# Swaps at the interface of a two-helix minibinder against an L,D-transpeptidase

## The starting design and how it sat

The target was an L,D-transpeptidase from Alphaproteobacteria, a member of an enzyme family known for cross-linking the bacterial cell wall; the sequence used may be only one domain of it. Everything reported here was computed, not measured: the structures were modelled, and a prediction model's judgement of the interface, not an assay, decided each outcome.

Target sequence: MPAIPWQEFDPKYLRQSVRYITSEEPGTVIVDPQNKFLYLVQPGGRALRYGIGVGRAGFAWSGDATIRFKREWPKWFPPDEMIERDPKLEKYRDGQDGGPSNPIGARGLYLWQGNVDTLYRIHGTNQPRSIGTNASSGCIRMWQQDVIDLHSRVKVGAKVVVLG

The binder was a minibinder of 80 residues.

Starting sequence: QSSRRSDAAAIAFLRRALRELNRERSELQERLERSGADSAEDKADVEEVLALHRLARRMQRELWRLIRRQQRRRDERDRQ

Backbone model:
């Protein structure tokens, strides 16, 4: 996995516990695309805050959802138009197996409203420099170490609030 | 059709309003993070953060209702 170049990032994006005032219950995930943060609400008026990168899909939707399922090292399916632009991706038309070079990284969290797939995803990245930025693609990107940590803490069925 | 245009305008308004509300809430959260949120001076900011969250939740629910209605109207039009 690519090393995180810690010296190149504002420390506010490093995973840390913060005081966080909310009426949401512990275990709720709050995504703040404008400020590039994700919070896991904890007891005692605190949250575990992670830095995120936000792609175009990450701004396309806001509201309440639940984590319907989680994946470890998910396959990545490049969009058809991306394959047209880069023929080297043709070998991945049926999916790129999970791994360090996979663009969606080590974990995926999949958000639904009832029986409706929001298409909103929280996932890792093989592009760690995109954390703290508006990325060109994807939904919500996290450093690999951070998405692995979040995945281990959240439960299927957990509430997710995506701020507008 | 006028109701379709009205829904599009309401959707755009709610998206802008939610962005503004959440920016305000984030600024208060950041201040409370630095102060620790325990002082009497912080009490008004704590109450405001919670009030902004409640308002944003109501606006998000209305926004979702309008988006679903807009999608149903598009689907009906496309079948004609």
């Amino acid at each position: 996995m690519p090393a995180i170049p810690w010296q190149e990032f504002d420390p506010k994006y490093l995973r840390q516990s913060v005081r966080y005032i909310t009426s949401e219950e512990p275990g709720t995930v709050i995504v703040d695309p404008q400020n590039k943060f994700l919070y896991l609400v904890q007891p005692g008026g605190r949250a575990l805050r992670y830095g995120i990168g936000v792609g175009r899909a990450g701004f396309a939707w806001s509201g309440d959802a639940t984590i319907r399922f989680k994946r470890e090292w998910p396959k990545w399916f490049p969009p058809d138009e991306m394959i047209e632009r880069d023929p080297k991706l043709e070998k991945y038309r049926d999916g790129q197996d999970g791994g360090p070079s996979n663009p969606i990284g080590a974990r995926g969290l999949y958000l639904w409203q009832g029986n409706v797939d929001t298409l909103y995803r929280i996932h890792g990245t093989n592009q760690p420099r995109s954390i703290g930025t508006n990325a060109s693609s994807g939904c919500i990107r996290m450093w690999q170490q951070d998405v692995i940590d979040l995945h281990s803490r959240v439960k299927v069925g957990a509430k997710v609030v995506v701020l507008g | 059709q006028s109701s379709r245009r009205s829904d599009a305008a309401a959707i755009a308004f709610l998206r802008r309003a939610l962005r503004e509300l959440n920016r305000e809430r984030s600024e208060l959260q950041e201040r409370l993070e630095r102060s620790g949120a325990d002082s009497a001076e912080d009490k008004a900011d704590v109450e405001e953060v919670l009030a902004l969250h409640r308002l944003a939740r109501r606006m998000q629910r209305e926004l979702w209702r309008l988006i679903r209605r807009q999608q149903r109207r598009r689907d009906e039009r496309d079948r004609q």

In the modelled complex, two helices joined by a short loop lay across a strand and loop of the target running from Val18 to Glu24. On helix 1, the binder's Gln29 packed on the target's Tyr20 and Ile21, and its side chain hydrogen-bonded to the backbone of Ile21. On helix 2, the binder's Val46, Val49 and Leu50 covered Ile21. Charges framed this greasy centre: the binder's Asp38 paired with the target's Arg19, and its Arg57 with Glu24 and Asp64. In each round below, swaps were made in the binder and judged against the running best.

## p.Ala37Val with p.Val49Asn

The first round paired a loop swap with one on helix 2. Ala37 had packed on the target's Arg19 and Ile21, and Val49 on Ile21. Scored against the target, the double variant was predicted to show a loss in affinity, so the starting design remained the running best. Val37 now only grazed Arg19, while the side chain of Asn49 hydrogen-bonded to the backbone of Ile21. Elsewhere, the binder's Asn22 and Ser26 lost their hydrogen bonds to Gly164 and Asn35. A polar amide may suit the greasy surface of Ile21 less well than valine, but the two swaps were not separated.

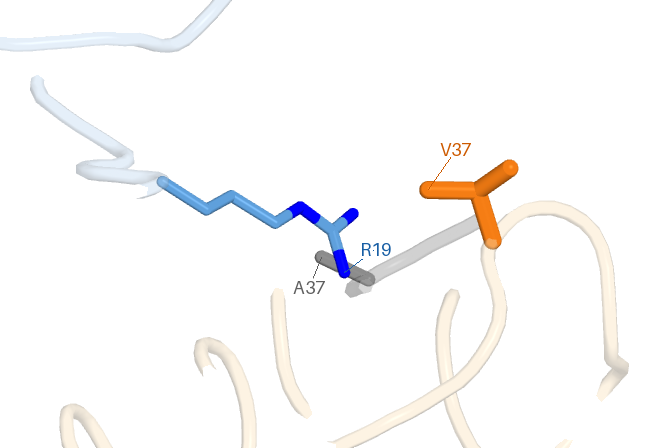
Close-up of p.Ala37Val beside the target's Arg19, with the old binder laid onto the new pose; the old side chain is gray, the new one orange and the target's residues blue. The close-ups each come from a single predicted structure, whose polar contacts are dashed; only those that persist from model to model count as bonds in the text.

## p.Arg57Asn

Arg57, on helix 2, made salt bridges with the target's Glu24 and Asp64, although it also sat near the like charge of Lys159. If tested, p.Arg57Asn should come out far behind the running best, according to the prediction, and it was not kept. The model gave no pose it could trust, so there were no new contacts to read. The likely reason is charge: asparagine is neutral and cannot form a salt bridge with the two acids.

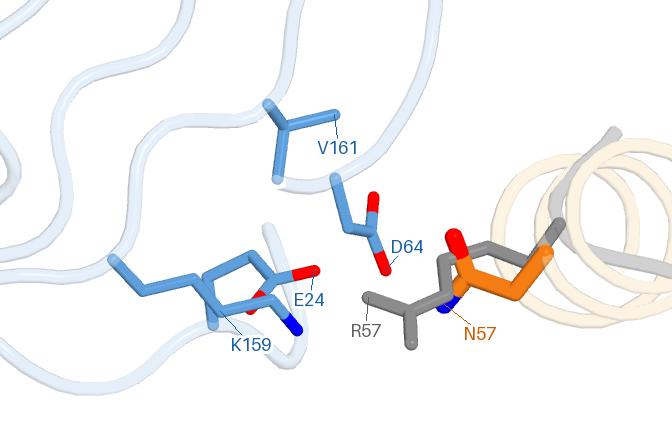
Close-up of p.Arg57Asn with the target's Glu24, Asp64, Lys159 and Val161.

## p.Val46Ala

Val46, near the start of helix 2, packed on the target's Ile21. The swap to alanine was worth a look, because it was predicted to improve binding to the target, and it was carried forward as the new running best. Ala46 still packed on Ile21. Around it, the binder's Arg25 gained a salt bridge with the target's Asp32, Asp42 gained one with Arg19, and Leu32 came to pack on Ile21, while Gly36 and Ala37 lost contacts with Arg19. The smaller side chain may have let the neighbouring residues settle into these contacts.

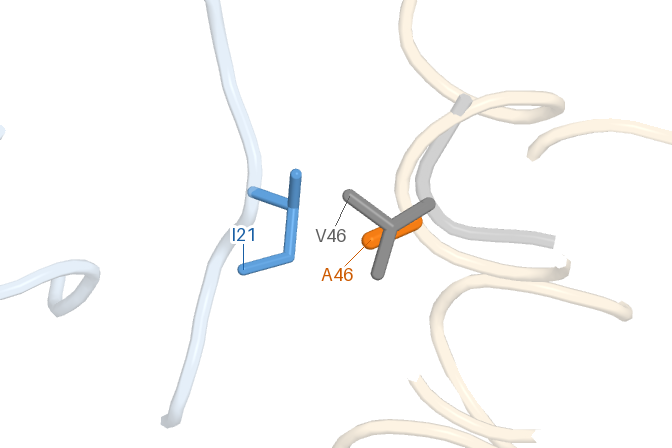
Close-up of p.Val46Ala with the target's Ile21.

## p.Ser35Leu with p.Leu50Phe

Ser35, at the end of helix 1, made only slight contact with the target's Arg19. Leu50, on helix 2, packed on Ile21, Thr22 and Ser23. With both swaps made in this binder, predicted binding went down by a large margin, and neither was kept. No dependable pose came back, so the contacts could not show which swap was at fault.

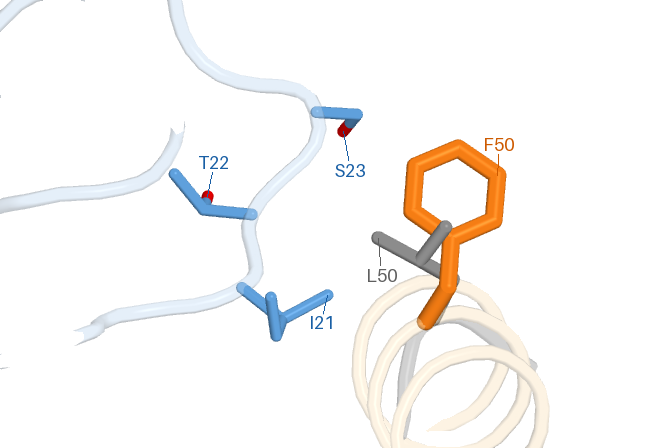
Close-up of p.Leu50Phe with the target's Ile21, Thr22 and Ser23.

## p.Leu32Glu

Leu32, on helix 1, packed on the target's Ile21, and its backbone hydrogen-bonded to Arg19. On the matter of p.Leu32Glu, predicted binding suffered badly, and leucine stayed. The model could not place the variant with any certainty. A charged side chain is a poor partner for the greasy Ile21, which probably outweighed any attraction to nearby Arg19.

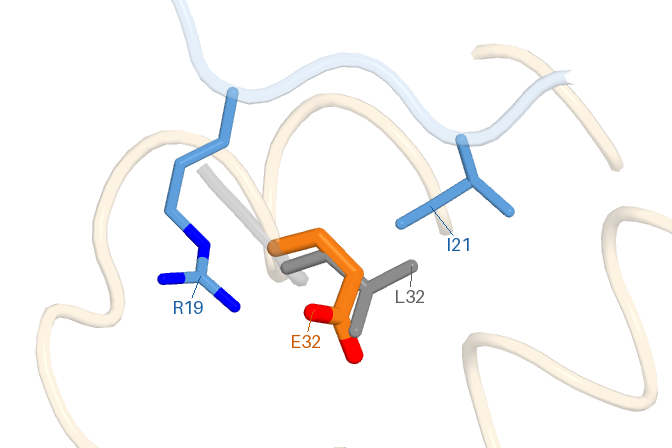
Close-up of p.Leu32Glu with the target's Arg19 and Ile21.

## p.Arg57Glu

This round returned to Arg57, which in the running best bridged Glu24 and Asp64 and also packed on the target's Val161. Scored against the target, p.Arg57Glu was predicted to bring a large loss in affinity, and arginine was retained. Again there was no reliable pose. The swap set a negative charge opposite two acids, where repulsion would be expected; since neutral asparagine had also done far worse, a positive charge seems to matter here.

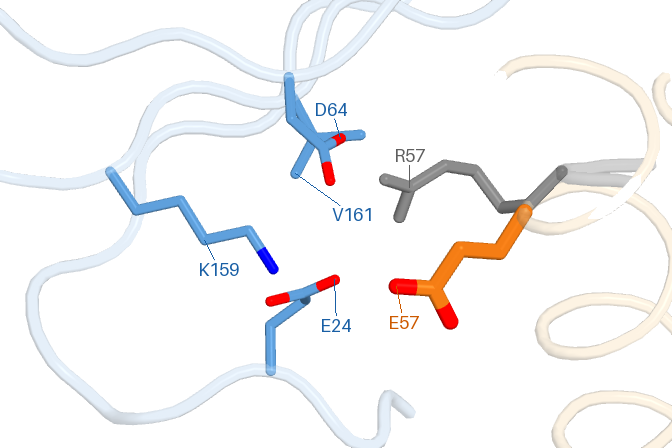
Close-up of p.Arg57Glu with the target's Glu24, Asp64, Lys159 and Val161.

## p.Glu33Gln

Glu33, on helix 1, packed on the target's Val18 and formed a salt bridge with Arg49. If tested, p.Glu33Gln should come out about level with the running best, by the model's estimate, and the swap was not carried forward. Gln33 kept its place on Val18, replaced the salt bridge with a hydrogen bond to Arg49, and added one from its side chain to the backbone of Arg19. Further off, the binder's Arg25 lost its salt bridge with Asp32. Glutamine is close to glutamate in size and still polar, which may be why little changed.

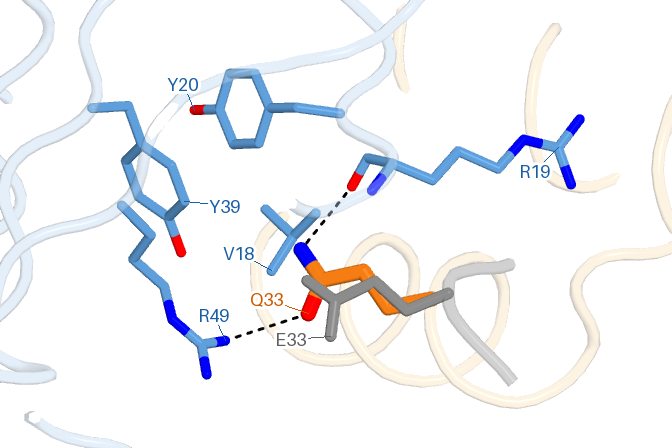
Close-up of p.Glu33Gln with the target's Val18, Arg19, Tyr20, Tyr39 and Arg49.

## p.Ala46Glu

Ala46, carried forward from the earlier swap, packed on the target's Ile21. The change to glutamate was worth a look only as a caution, because it was predicted to impair binding to the target; alanine stayed. Glu46 still packed on Ile21 and even gained a salt bridge with Arg19, while the binder's Leu32 came to pack on Arg19 as well. The contacts therefore do not explain the loss.

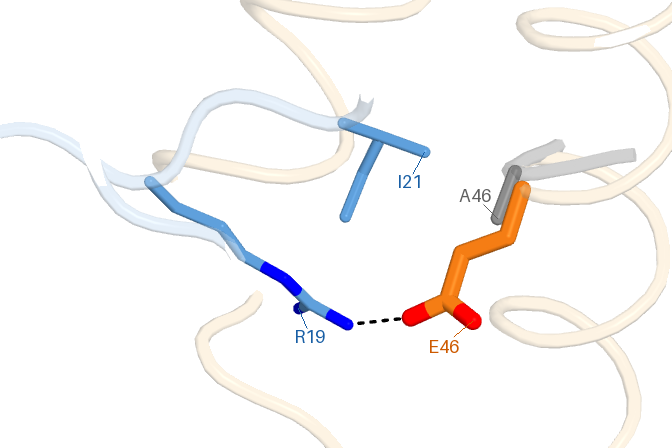
Close-up of p.Ala46Glu with the target's Arg19 and Ile21.

## p.Leu50Phe

Here the helix 2 swap was made without any change at Ser35. Leu50 still packed on the target's Ile21, Thr22 and Ser23. With p.Leu50Phe made in this binder, predicted binding went down sharply, and leucine was kept. The pose was once more too uncertain to read. Phenylalanine is bulkier than leucine and may not fit here. This swap alone was enough for a large predicted loss, which leaves the effect of p.Ser35Leu unknown.

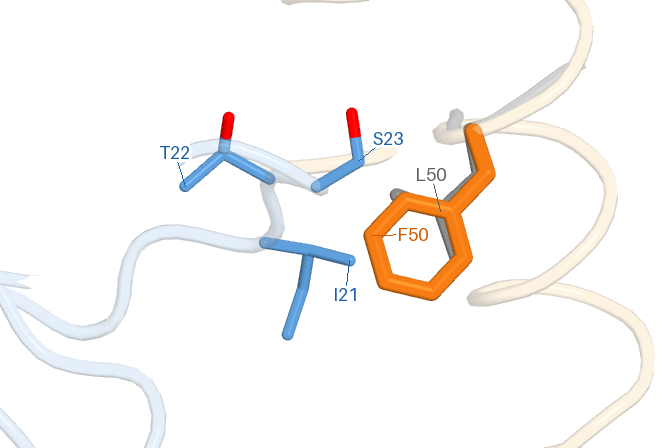
Close-up of p.Leu50Phe as a single swap, with the target's Ile21, Thr22 and Ser23.

## p.Ser26Ile

Ser26, on helix 1, hydrogen-bonded to the target's Asn35. On the matter of p.Ser26Ile, predicted binding suffered heavily, and serine was retained. No trustworthy placement of Ile26 emerged. The likely reason is polarity: isoleucine brings a larger, greasy side chain to a spot lined by the target's polar Asn35 and Asp32.

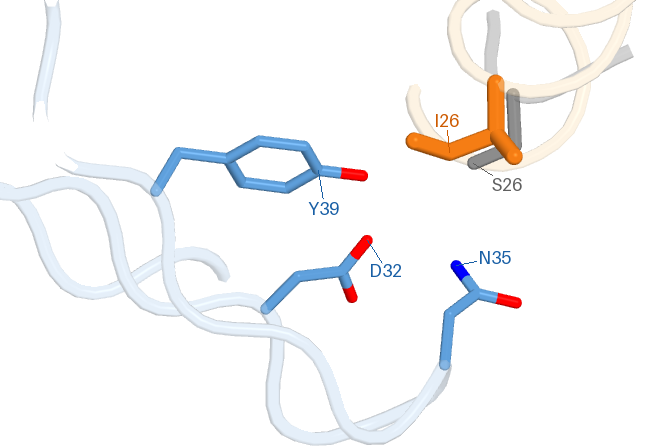
Close-up of p.Ser26Ile with the target's Asp32, Asn35 and Tyr39.

## p.Leu52Ile

Leu52 sat on helix 2 but had no lasting contact with the target. Scored against the target, p.Leu52Ile was predicted to give a gain in affinity, and it joined p.Val46Ala in the new running best. Ile52 did not touch the target either, and the one change recorded was the loss of the hydrogen bond between the binder's Ser26 and the target's Asn35. Nothing in the contacts accounts for the gain.

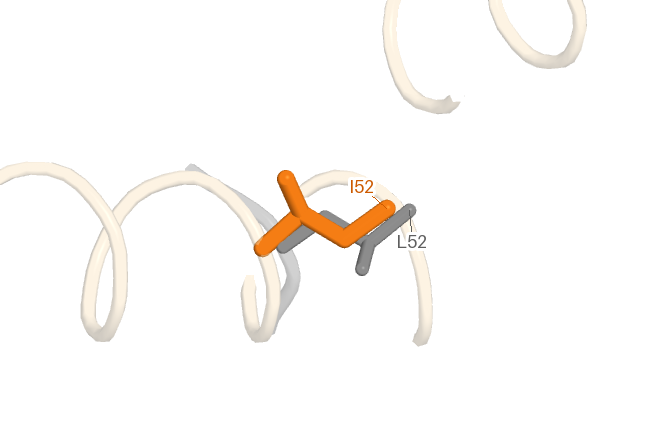
Close-up of p.Leu52Ile, with no target residue close enough to be drawn.

## p.Ala46Arg

Ala46 still packed on the target's Ile21. If tested, p.Ala46Arg should come out roughly level with the running best, so the model predicted, and alanine stayed. Arg46 kept the packing on Ile21 but lay close to the like charge of the target's Arg19. The longer side chain's hold on Ile21 may have offset that repulsion.

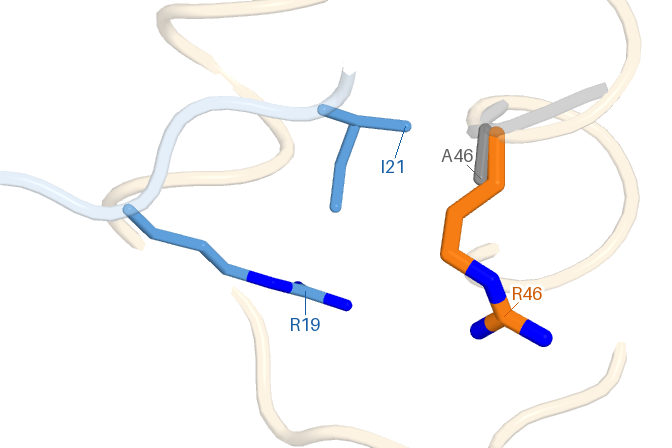
Close-up of p.Ala46Arg with the target's Arg19 and Ile21.

## p.Arg19Met with p.Gln60Glu

The binder's Arg19, on helix 1, hydrogen-bonded through its backbone to the target's Gln34. Gln60, on helix 2, packed on Ser62 and Gly63, and its side chain hydrogen-bonded to Ser62 and to the backbone of Val162. The pair was worth a look mainly as a warning, because it was predicted to impair binding severely; neither swap was kept. Met19 packed on Gln34, but Glu60 was left with only faint contacts from Ser62 to Leu163 and Gly164. The binder's Arg57 also lost its salt bridge with Glu24. Replacing a neutral amide with an acid may have cost the hydrogen bonds at position 60, though the swaps were not tested apart.

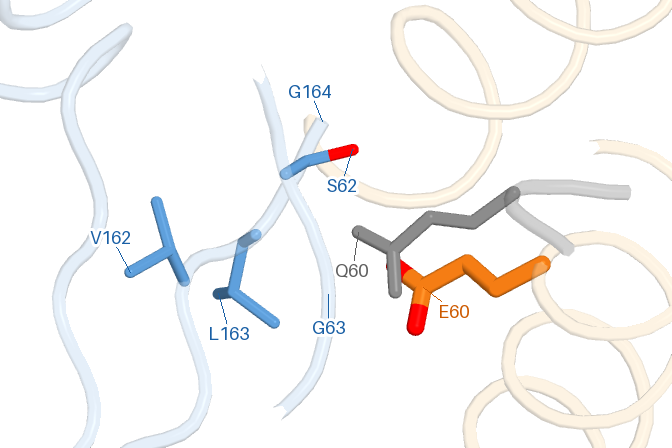
Close-up of p.Gln60Glu with the target's Ser62, Gly63, Val162, Leu163 and Gly164.

## p.Gln29Asn

Gln29, on helix 1, packed on the target's Tyr20, and its side chain hydrogen-bonded to the backbone of Ile21. With p.Gln29Asn made in this binder, predicted binding went down a long way, and glutamine was kept. Without a pose worth trusting, the contacts offered no explanation.

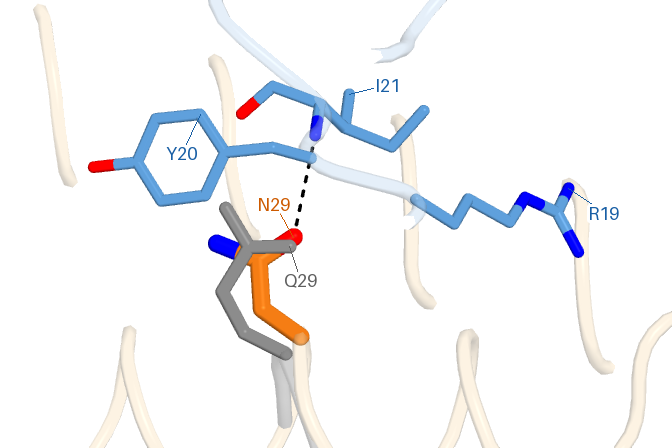
Close-up of p.Gln29Asn with the target's Arg19, Tyr20 and Ile21.

## p.Gln29Asn with p.His53Glu

The same helix 1 swap was now joined by one on helix 2, where His53 hydrogen-bonded to the target's Glu24. On the matter of this pair, predicted binding improved, and both swaps were carried forward. Asn29 packed on Tyr20 and Ile21 and kept the hydrogen bond to the backbone of Ile21. Glu53 packed on and hydrogen-bonded to Thr22 and Ser23, despite the like charge of Glu24 nearby. The binder's Asn22 also regained its bond to the backbone of Gly164. Since p.Gln29Asn alone had fared far worse, the gain depended on p.His53Glu being present; glutamate's polarity probably suits Thr22 and Ser23.

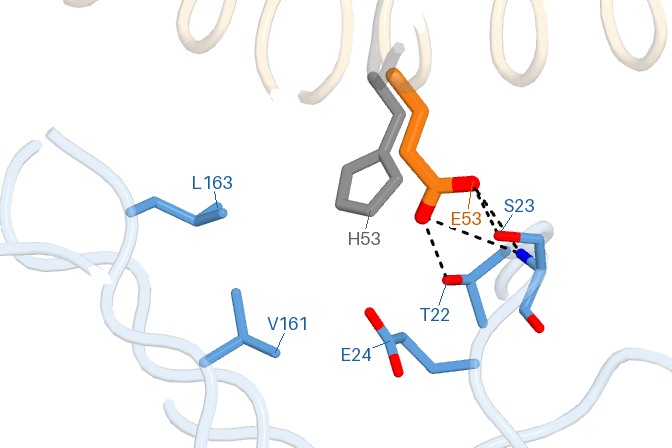
Close-up of p.His53Glu with the target's Thr22, Ser23, Glu24, Val161 and Leu163.

## p.Glu33Gln on the newer background

Glu33 now packed on the target's Val18, with its side chain hydrogen-bonded to the backbone of Arg19. Scored against the target, p.Glu33Gln was again predicted to make almost no change in affinity, and glutamate stayed. Gln33 kept both contacts, packed on Arg19 and added a hydrogen bond to Arg49, while the backbone bond from the binder's Leu32 to Arg19 was lost. As before, the similar size and polarity of the two side chains may explain the small effect.

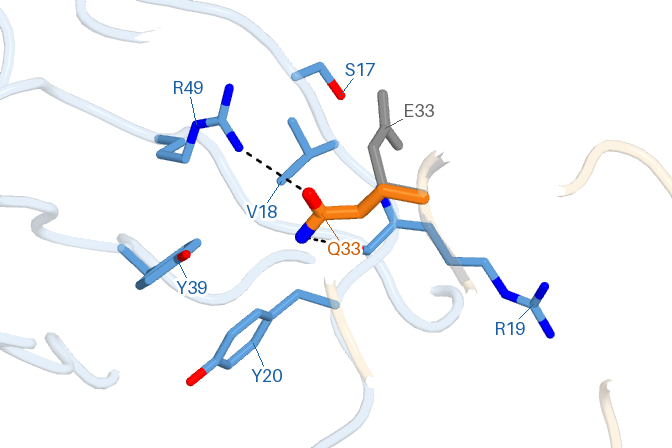
Close-up of p.Glu33Gln on the newer background, with the target's Ser17, Val18, Arg19, Tyr20, Tyr39 and Arg49.

## The final design

The overall best was the design carrying p.Val46Ala, p.Leu52Ile, p.Gln29Asn and p.His53Glu. It was predicted to bind far better than the starting design, in a pose the model held with confidence.

Final sequence: QSSRRSDAAAIAFLRRALRELNRERSELNERLERSGADSAEDKADAEEVLAIERLARRMQRELWRLIRRQQRRRDERDRQ

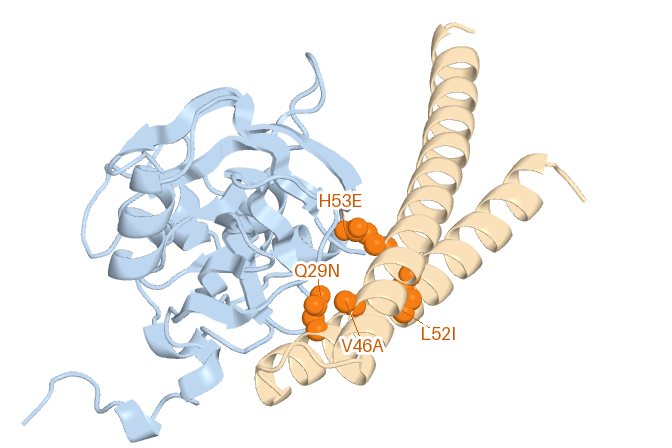
The whole final complex, with the target pale blue, the binder pale orange, and the side chains that differ from the start shown as orange spheres.

## What this target wants from a binder

The predictions favored a greasy centre over the target's Ile21. Leucine was the better choice at binder positions 32 and 50: glutamate at 32 and phenylalanine at 50 both brought large predicted losses. Position 46 favored something small. Alanine beat valine, arginine was tolerated, and glutamate did worse despite its salt bridge. Valine at 49 is probably worth keeping, but asparagine was tried there only alongside p.Ala37Val.

Around that centre, the predictions favored matched polarity and charge. Position 57 called for a positive side chain facing the target's Glu24 and Asp64, and both neutral and negative replacements should be avoided. Position 26 favored a small polar residue near Asp32 and Asn35, not a greasy one. Position 33 accepted glutamate or glutamine equally. Glutamine at 60 looks valuable beside Ser62 and Gly63, though its only replacement was tested together with p.Arg19Met.

Positions 29 and 53 should be treated as a pair. Asparagine at 29 was predicted to help only with glutamate at 53, which reached Thr22 and Ser23; glutamate at 53 was never tried alone. Finally, p.Leu52Ile is a reminder that a residue with no target contact can still shift the prediction, for reasons the contacts do not reveal.